Scientist: Which surface of the toxin CcdB does this 85-residue minibinder cover?

The target sequence is: MGRFHVYRLKHGGALALDLQADLLSDLQTRTVVPLLLPVDIPRLIGRLNPRFEIDGQPYVMATQFIGVIPVSELGQHVADVTRHADVITAATDFLFQGF

The starting binder is: MSRRERRRRALRELLSFFELELMGVLEQTENAPAEDAEERLGAPYQKYRAGLAFYGGDADEEIRRLERFHRRLLREVRRRARRRQ

Predicted structure:
């Protein structure tokens, strides 16, 4: 379990991107964002909602729905998206800082 | 998969994520007075309802499901408060 890793949630099957720093891995919860299949909605905010491919399938990071879940709800590991760390961090910076 | 199917799938997965978050609030407020627990559920419920409308365009079904889920959680809050009396 680690930052920038993607897990399938046990409840409902959504993909969750783990944002929690590895130094905080002793906590019983993880801070995550959902990854959703892309939608054709002009209201998606590009910098806030970056897209990546996971195993050839595009996903959208729904950063505005950042949340905290119990570790026990993290299911199967799906991917490591550390190569996208700069884009992910830019999205969370935009959420919290506005720039 | 079609654009319509992708949107429906994304809405359902987002709904499931919101349900999980609301269940977390229910657990975190287990020992709180009922009115405090209901208040703690209300703000995230409104945010999540707005989120489904934003992503969906046609999210009426998923919004109704979230509304029913929220009402179910409010009933549980009141039921567990009665058990403590």
């Amino acid at each position: 379990m680690g930052r920038f890793h993607v897990y399938r949630l046990k409840h409902g099957g959504a993909l969750a991107l783990d944002l929690q720093a590895d130094l905080l891995s002793d906590l019983q919860t993880r801070t995550v964002v959902p990854l959703l299949l892309p939608v054709d909605i002009p209201r998606l905010i590009g910098r806030l909602n970056p897209r990546f491919e996971i195993d050839g399938q595009p996903y959208v990071m729904a950063t505005q729905f950042i949340g905290v879940i119990p570790v026990s709800e993290l299911g199967q590991h799906v991917a490591d998206v550390t190569r996208h760390a700069d884009v992910i961090t830019a999205a969370t910076d935009f959420l919290f800082q506005g720039f | 998969m079609s654009r319509r199917e992708r949107r429906r799938r994304a809405l359902r997965e987002l709904l499931s994520f919101f349900e999980l978050e609301l269940m977390g609030v229910l657990e975190q407020t287990e020992n709180a007075p009922a009115e405090d627990a209901e208040e703690r559920l209300g703000a995230p419920y409104q945010k999540y309802r707005a989120g489904l409308a934003f992503y969906g365009g046609d999210a009426d079904e998923e919004i109704r499901r979230l509304e029913r889920f929220h009402r179910r959680l409010l009933r549980e809050v009141r039921r567990r408060a009665r058990r403590r009396q």

Colleague: It covers a largely hydrophobic patch of strands and loops, including target Leu9, Val32, Pro34, Leu36, Phe65 and Ile69, with acidic Asp40 and Glu73 at the edges. The binder's first helix makes most of the contacts, helped by Tyr55 on its second. All structures and binding outcomes here come from computed predictions of the interface, not from measurements.

Scientist: Binder Leu20 rests against target His11, Ile69 and Glu73, while binder Arg6 and Phe54 only graze the surface. What is expected from Arg6→Leu, Leu20→Gln and Phe54→Arg?

Colleague: Much weaker predicted binding. No reliable pose emerges, so contacts cannot explain it, though a polar side chain may sit poorly on target Ile69.

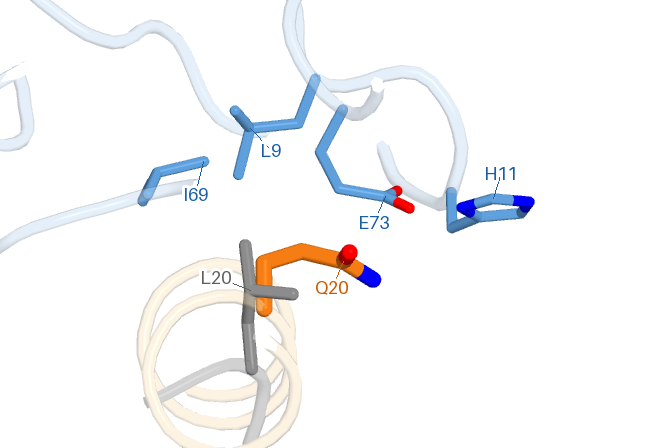
Leu20→Gln is shown with the old side chain gray, the new one orange, and target Leu9, His11, Ile69 and Glu73 blue. Each close-up shows one of several predicted models, with close polar atoms joined by dashes; some don't hold up in repeat predictions, and the text doesn't count them.

Scientist: Binder Glu21 lies on target Gly67, and binder Met23 brushes target His11. True or false: Glu21→Asn with Met23→Lys would favor binding.

Colleague: False; predicted binding is about the same. The pose shifts, with Asn21 hydrogen-bonding to the backbone of target Val68 and Lys23 skimming target Pro70. Contacts lost elsewhere may offset the new bond.

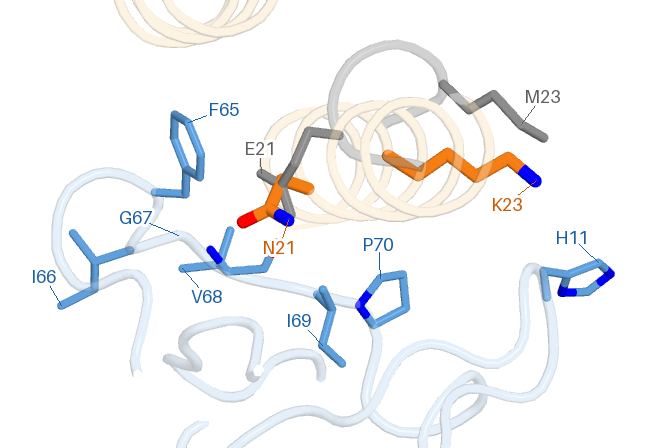
Glu21→Asn and Met23→Lys appear beside target His11, Gly67, Val68 and Pro70.

Scientist: Binder Ala10 lightly touches target Leu36, Leu37 and Val39. Might a design with Ala10→Ile, plus Leu20→Lys and Met23→Gly near target His11, bind more poorly?

Colleague: Yes, far poorer binding is expected, and the binder's placement is uncertain. Glycine may weaken the helix, or lysine may suit target Ile69 badly.

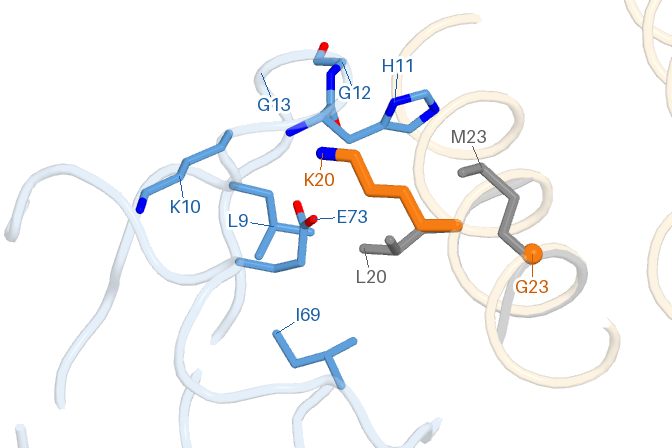
Leu20→Lys and Met23→Gly are overlaid on the earlier pose near target His11, Ile69 and Glu73.

Scientist: Binder Glu27 has no steady partner. Does Glu27→Met, with Leu20→Ala and Met23→Lys at those same sites by target His11, improve binding?

Colleague: Yes, a large predicted improvement, and this becomes the parent sequence. Ala20 still meets target Ile69 and Glu73, Lys23 forms a salt bridge with that glutamate, and Met27 covers target Pro70. Lys23 makes no such bridge in the earlier design retaining Leu20, so alanine may give it room.

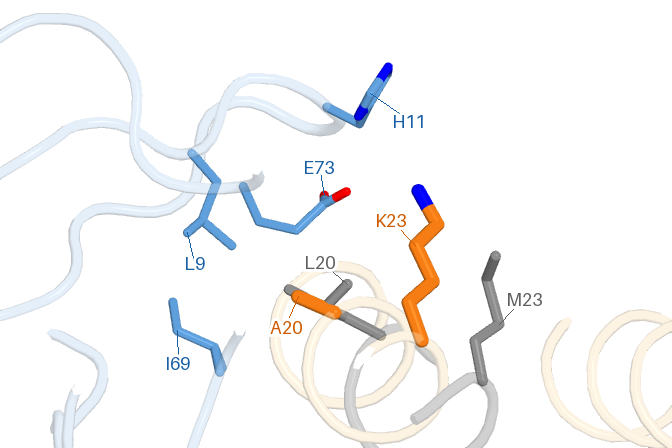
Leu20→Ala and Met23→Lys are drawn with target Leu9, His11, Ile69 and Glu73.

Scientist: Binder Leu14 touches target Leu36 and Phe65, binder Phe18 shares that phenylalanine, and Lys23 holds its bridge. Would Leu14→Phe, Phe18→Arg and Lys23→Glu change binding?

Colleague: Yes, it is predicted to be far weaker, with no dependable pose. Plausibly, arginine spoils a hydrophobic contact while glutamate repels target Glu73.

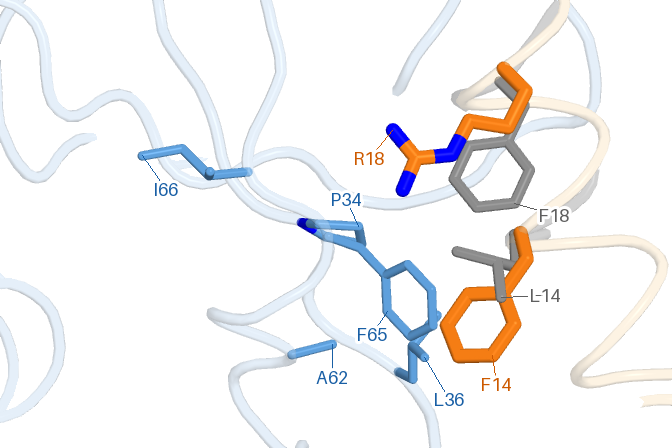
Leu14→Phe and Phe18→Arg appear near target Pro34, Leu36 and Phe65.

Scientist: Binder Ser16 sits on target Gly12, and binder Ala20 on target Ile69 and Glu73. Do Ser16→Leu and Ala20→Tyr disrupt association?

Colleague: Yes, severely, in the prediction. The binder finds no convincing placement, perhaps because tyrosine is too bulky for the space alanine occupies.

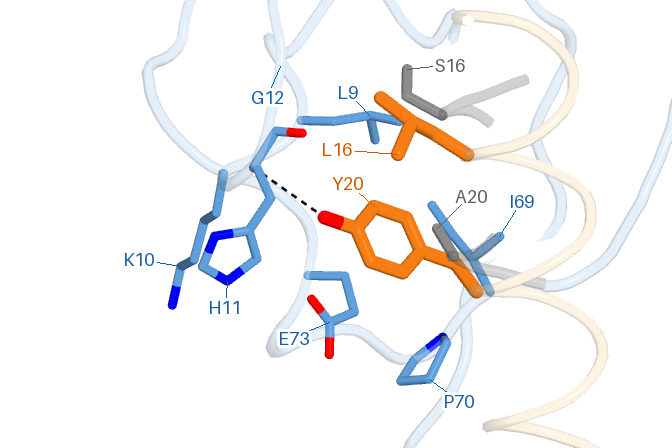
Ala20→Tyr and Ser16→Leu are shown with target His11, Gly12, Ile69 and Glu73.

Scientist: Binder Phe17 nestles among target Leu9, Val32, Val33 and Pro34, beside binder Leu14 on target Leu36 and Phe65. What should Leu14→Pro and Phe17→Tyr do?

Colleague: Binding is predicted to fall sharply, leaving no trustworthy pose. Proline probably distorts the helix, and tyrosine's hydroxyl may be costly to bury.

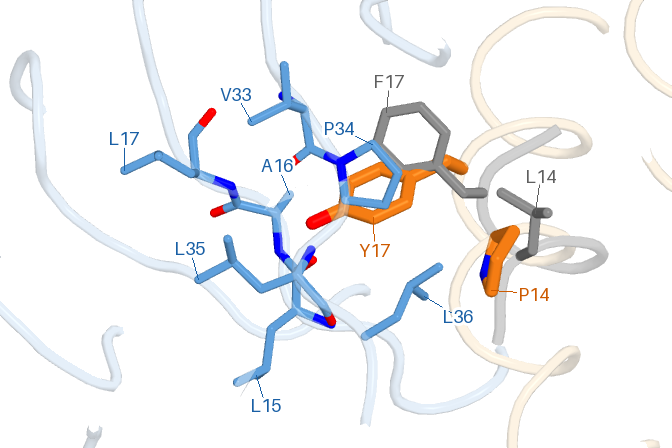
Phe17→Tyr and Leu14→Pro are overlaid on the earlier pose by target Val33, Pro34 and Leu36.

Scientist: Binder Ser16, Phe18 and Phe54 touch target Gly12, Phe65 and Arg43, respectively. True or false: Ser16→Phe, Phe18→Val and Phe54→Leu would favor binding.

Colleague: False; weaker binding is predicted. Phe16 reaches target His11 and Leu54 adds target Pro42, but Val18 loses target Phe65. Valine may be too short to replace the aromatic ring.

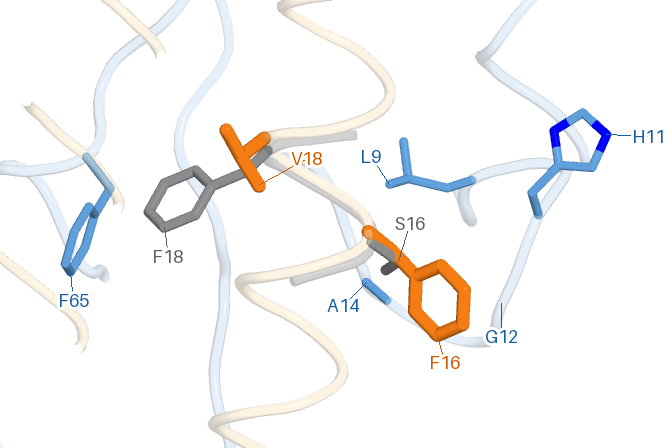
Ser16→Phe and Phe18→Val appear with target His11, Gly12 and Phe65.

Scientist: Binder Glu13 contacts target Ala14, while binder Arg7 and Gln28 graze target Val39 and Thr29, respectively. Might Arg7→Val, Glu13→Tyr and Gln28→His weaken binding?

Colleague: Yes, much poorer binding is expected. Tyr13 spreads over target Gly12, Gly13 and Ala14, His28 meets target Thr29, and Val7 skims target Asp40. However, binder Tyr55 leaves target Leu36 and Val39, a hydrophobic loss that may outweigh the gains.

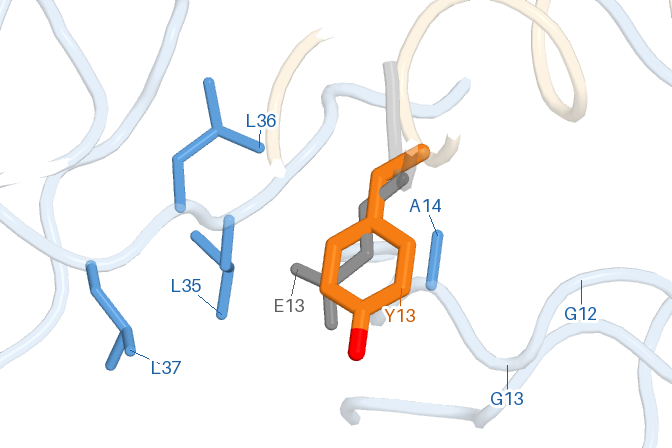
Glu13→Tyr is drawn beside target Gly12, Gly13 and Ala14.

Scientist: With binder Glu13 on target Ala14 and binder Phe54 on target Arg43, are Glu13→Gln and Phe54→Leu an improvement?

Colleague: Yes, predicted binding improves, and both swaps enter the parent sequence. Gln13 keeps target Ala14, while Leu54 moves onto target Pro42. A neutral amide may suit the uncharged patch around that alanine, though neither swap is tested alone.

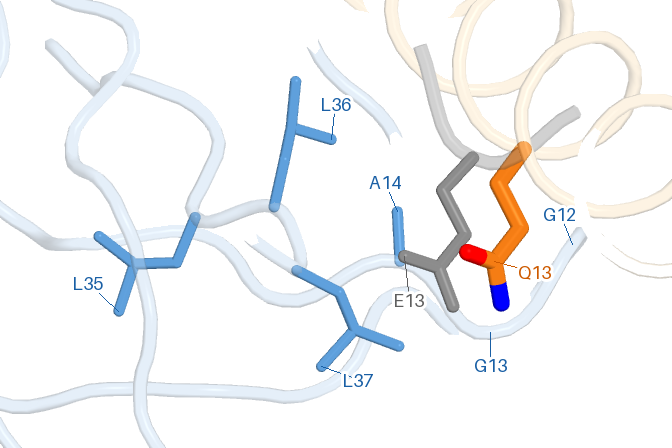
Glu13→Gln is shown near target Gly13, Ala14 and Leu36.

Scientist: Binder Ala10 now touches target Asp40, Ser16 brushes target His11 and Gly12, and Glu21 bonds to the backbone of target Gly67. Would Ala10→Val, Ser16→Gly and Glu21→Asn make a difference?

Colleague: Yes, stronger binding is predicted, so all three carry forward. Val10 reaches target Leu36 and Leu37, Gly16 stays marginal, and Asn21 hydrogen-bonds to the backbone of target Val68. Binder Arg3 and Arg7 also pair with target Asp40. Valine's hydrophobic contacts may help, since Asn21 makes the same bond in an earlier design with no net gain.

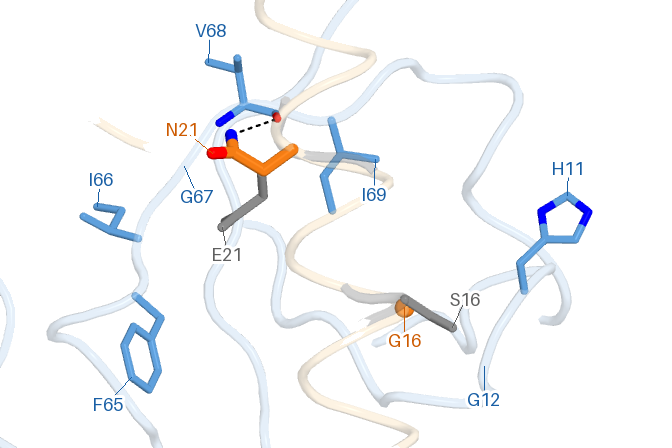
Glu21→Asn and Ser16→Gly appear with target His11, Gly12, Gly67 and Val68.

Scientist: Binder Gln13 bonds to the backbone of target Gly13, Phe18 meets target Phe65, and Ala20 faces target Ile69 and Glu73. Do Gln13→Leu, Phe18→Leu and Ala20→Trp disrupt association?

Colleague: Yes, modelled association is much weaker. Leu13 cannot make that hydrogen bond, and the bridges to target Asp40 vanish, although Leu18 retains its partner. Trp20 adds target His11 and Pro70, but its bulk may unseat the helix.

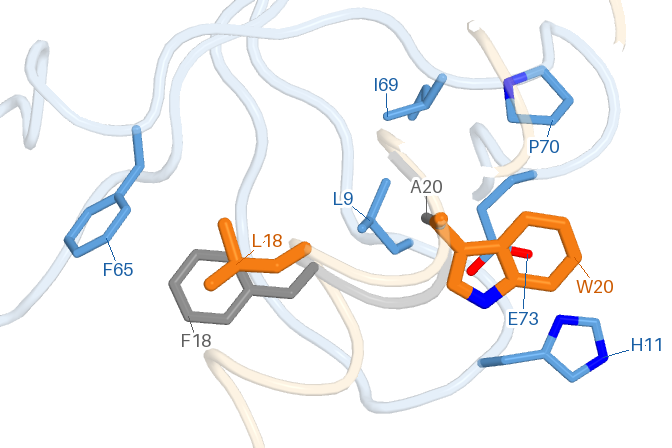
Ala20→Trp and Phe18→Leu are drawn with target His11, Phe65, Ile69 and Glu73.

Scientist: Binder Phe17 occupies its hydrophobic site and reaches target Ile69. Binder Gly24 skims target Thr29, Val68 and Pro70, and Leu54 touches target Pro42 and Arg43. What is expected from Phe17→Met, Gly24→Leu and Leu54→Ile?

Colleague: Greatly diminished predicted binding. Leu24 presses into the residues glycine skims, while Met17 loses target Ile69 and Ile54 loses target Arg43. Flexible methionine may fill the site less well than a ring, or Leu24 may crowd the interface.

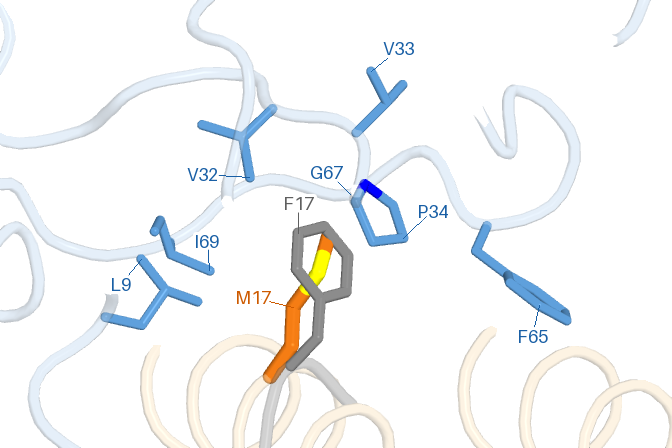
Phe17→Met is shown among target Leu9, Val32, Val33, Pro34 and Ile69.

Scientist: Binder Arg3 pairs with target Asp40, Gln13 bonds to target Gly13, and binder Glu35 has no stable contact. True or false: Arg3→Glu, Gln13→Met and Glu35→Ala would favor binding.

Colleague: False; predicted binding hardly changes, and the parent sequence stays. Met13 lies on target Gly13 and Ala14, while Glu3 and Ala35 have no steady partners. The hydrogen bond and the bridges to target Asp40 disappear, suggesting they are dispensable.

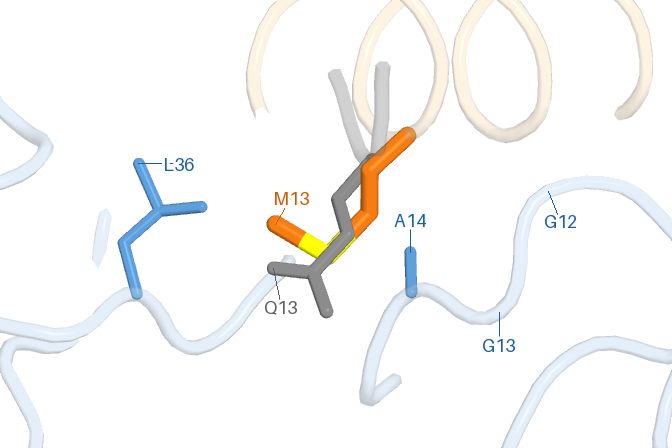
Gln13→Met appears beside target Gly12, Gly13, Ala14 and Leu36.

Scientist: On the binder's second helix, Ala34 makes no lasting contact and Tyr48 leans on target Phe65. Might Ala34→Leu with Tyr48→Gly bind more poorly?

Colleague: No; it is expected to bind better, and becomes the parent sequence. Neither new residue steadily touches the target, but binder Phe17 and Lys47 now contact target Phe65. Removing tyrosine may let them close in, though an indirect effect of Leu34 is possible.

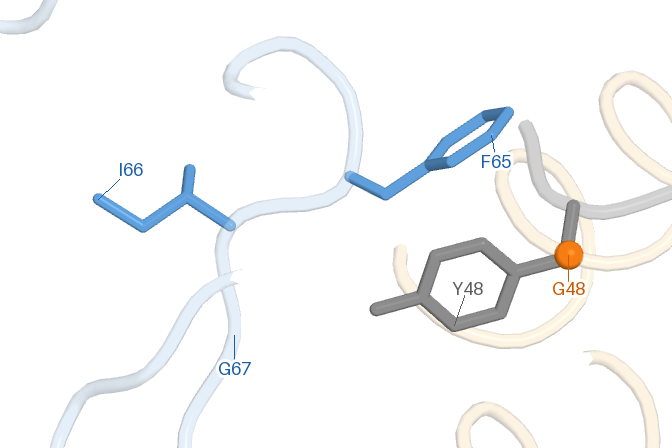
Tyr48→Gly is drawn with target Phe65, Ile66 and Gly67.

Scientist: Binder Lys23 touches target Pro70 and bridges to Glu73, while binder Lys47 meets target Phe65 and bonds to the Ile66 backbone. Do Lys23→Glu and Lys47→Phe improve binding?

Colleague: No, a large regression is predicted. Glu23 puts negative charge beside target Glu73, and Phe47 keeps target Phe65 but loses the hydrogen bond. Both repulsion and the missing bond probably contribute.

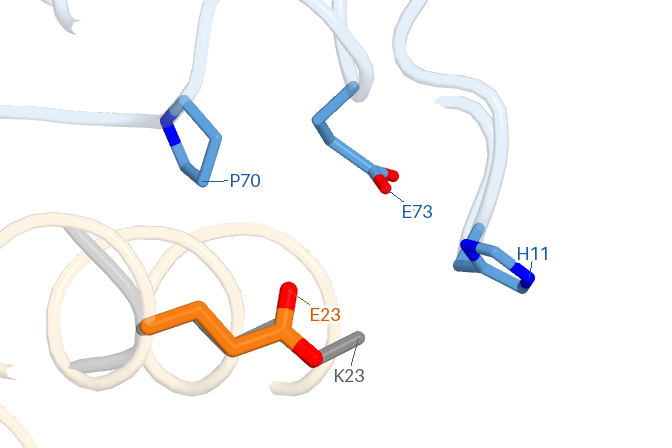
Lys23→Glu is shown near target His11, Pro70 and Glu73.

Scientist: Binder Ala20 adjoins target Ile69 and Glu73, and Asn21 bonds to target Val68. Would Ala20→Glu and Asn21→Tyr alter binding?

Colleague: Yes, computed binding is far weaker. Glu20 brings like charge against target Glu73, and binder Lys23 loses its bridge. Tyr21 touches target Gly67 and Val68 without the backbone bond, so both swaps may undermine polar pairing.

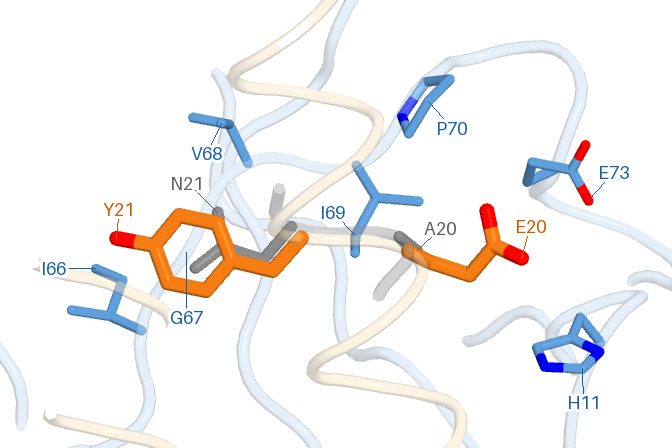
Ala20→Glu and Asn21→Tyr appear with target Gly67, Val68, Ile69 and Glu73.

Scientist: Binder Arg6 grazes target Val39 and Asp40, Gly51 grazes target Phe65, and Ala20 still sits on target Ile69 and Glu73. Do Arg6→Met, Ala20→Gln and Gly51→Ser disrupt association?

Colleague: Yes, predicted association weakens. Met6 settles on target Val39 and Ser51 on target Phe65. Gln20 keeps alanine's partners, yet binder Lys23 again loses its bridge, suggesting that even an uncharged longer side chain interferes.

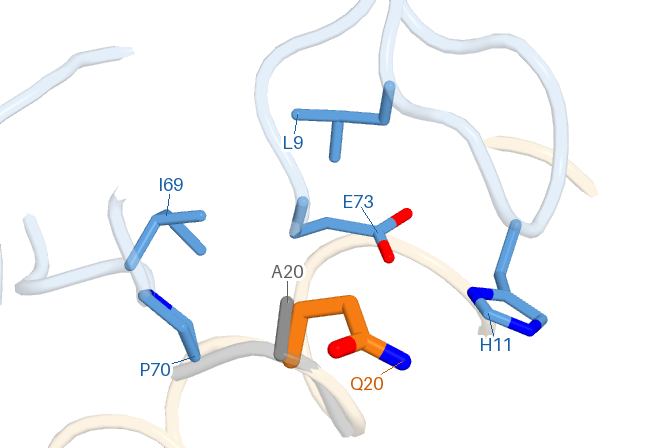
Ala20→Gln is drawn beside target His11, Ile69, Pro70 and Glu73.

Scientist: Which design comes out best overall?

Colleague: The one that adds Ala34→Leu and Tyr48→Gly, predicted to bind far better than the start. It inherits Ala10→Val, Glu13→Gln, Ser16→Gly, Leu20→Ala, Glu21→Asn, Met23→Lys, Glu27→Met and Phe54→Leu.

Its sequence is: MSRRERRRRVLRQLLGFFEANLKGVLMQTENAPLEDAEERLGAPYQKGRAGLALYGGDADEEIRRLERFHRRLLREVRRRARRRQ

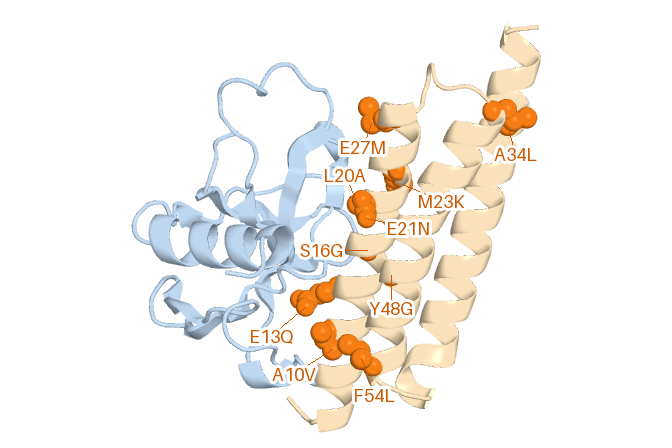
The whole final complex shows the target in pale blue and the binder in pale orange, with side chains that differ from the start as orange spheres.

Scientist: What does this target want from a binder?

Colleague: The predictions favor a hydrophobic center of binder Leu14, Phe17 and Phe18, covering target Leu9, Val32 to Pro34, Leu36 and Phe65. Beside it, they favor a small residue at binder position 20, a positive one at 23 to pair with target Glu73, and a nonpolar one at 27 over target Pro70. Binder Asn21 and Lys47 supply hydrogen bonds to the target backbone, binder Leu54 and Tyr55 cover target Pro42, and a small residue at binder position 48 may leave room around target Phe65.

Because the swaps come in groups, each preference is an inference. Still, the predictions argue against replacing the hydrophobic center, putting proline in the first helix, enlarging binder Ala20, or placing acidic side chains near target Glu73.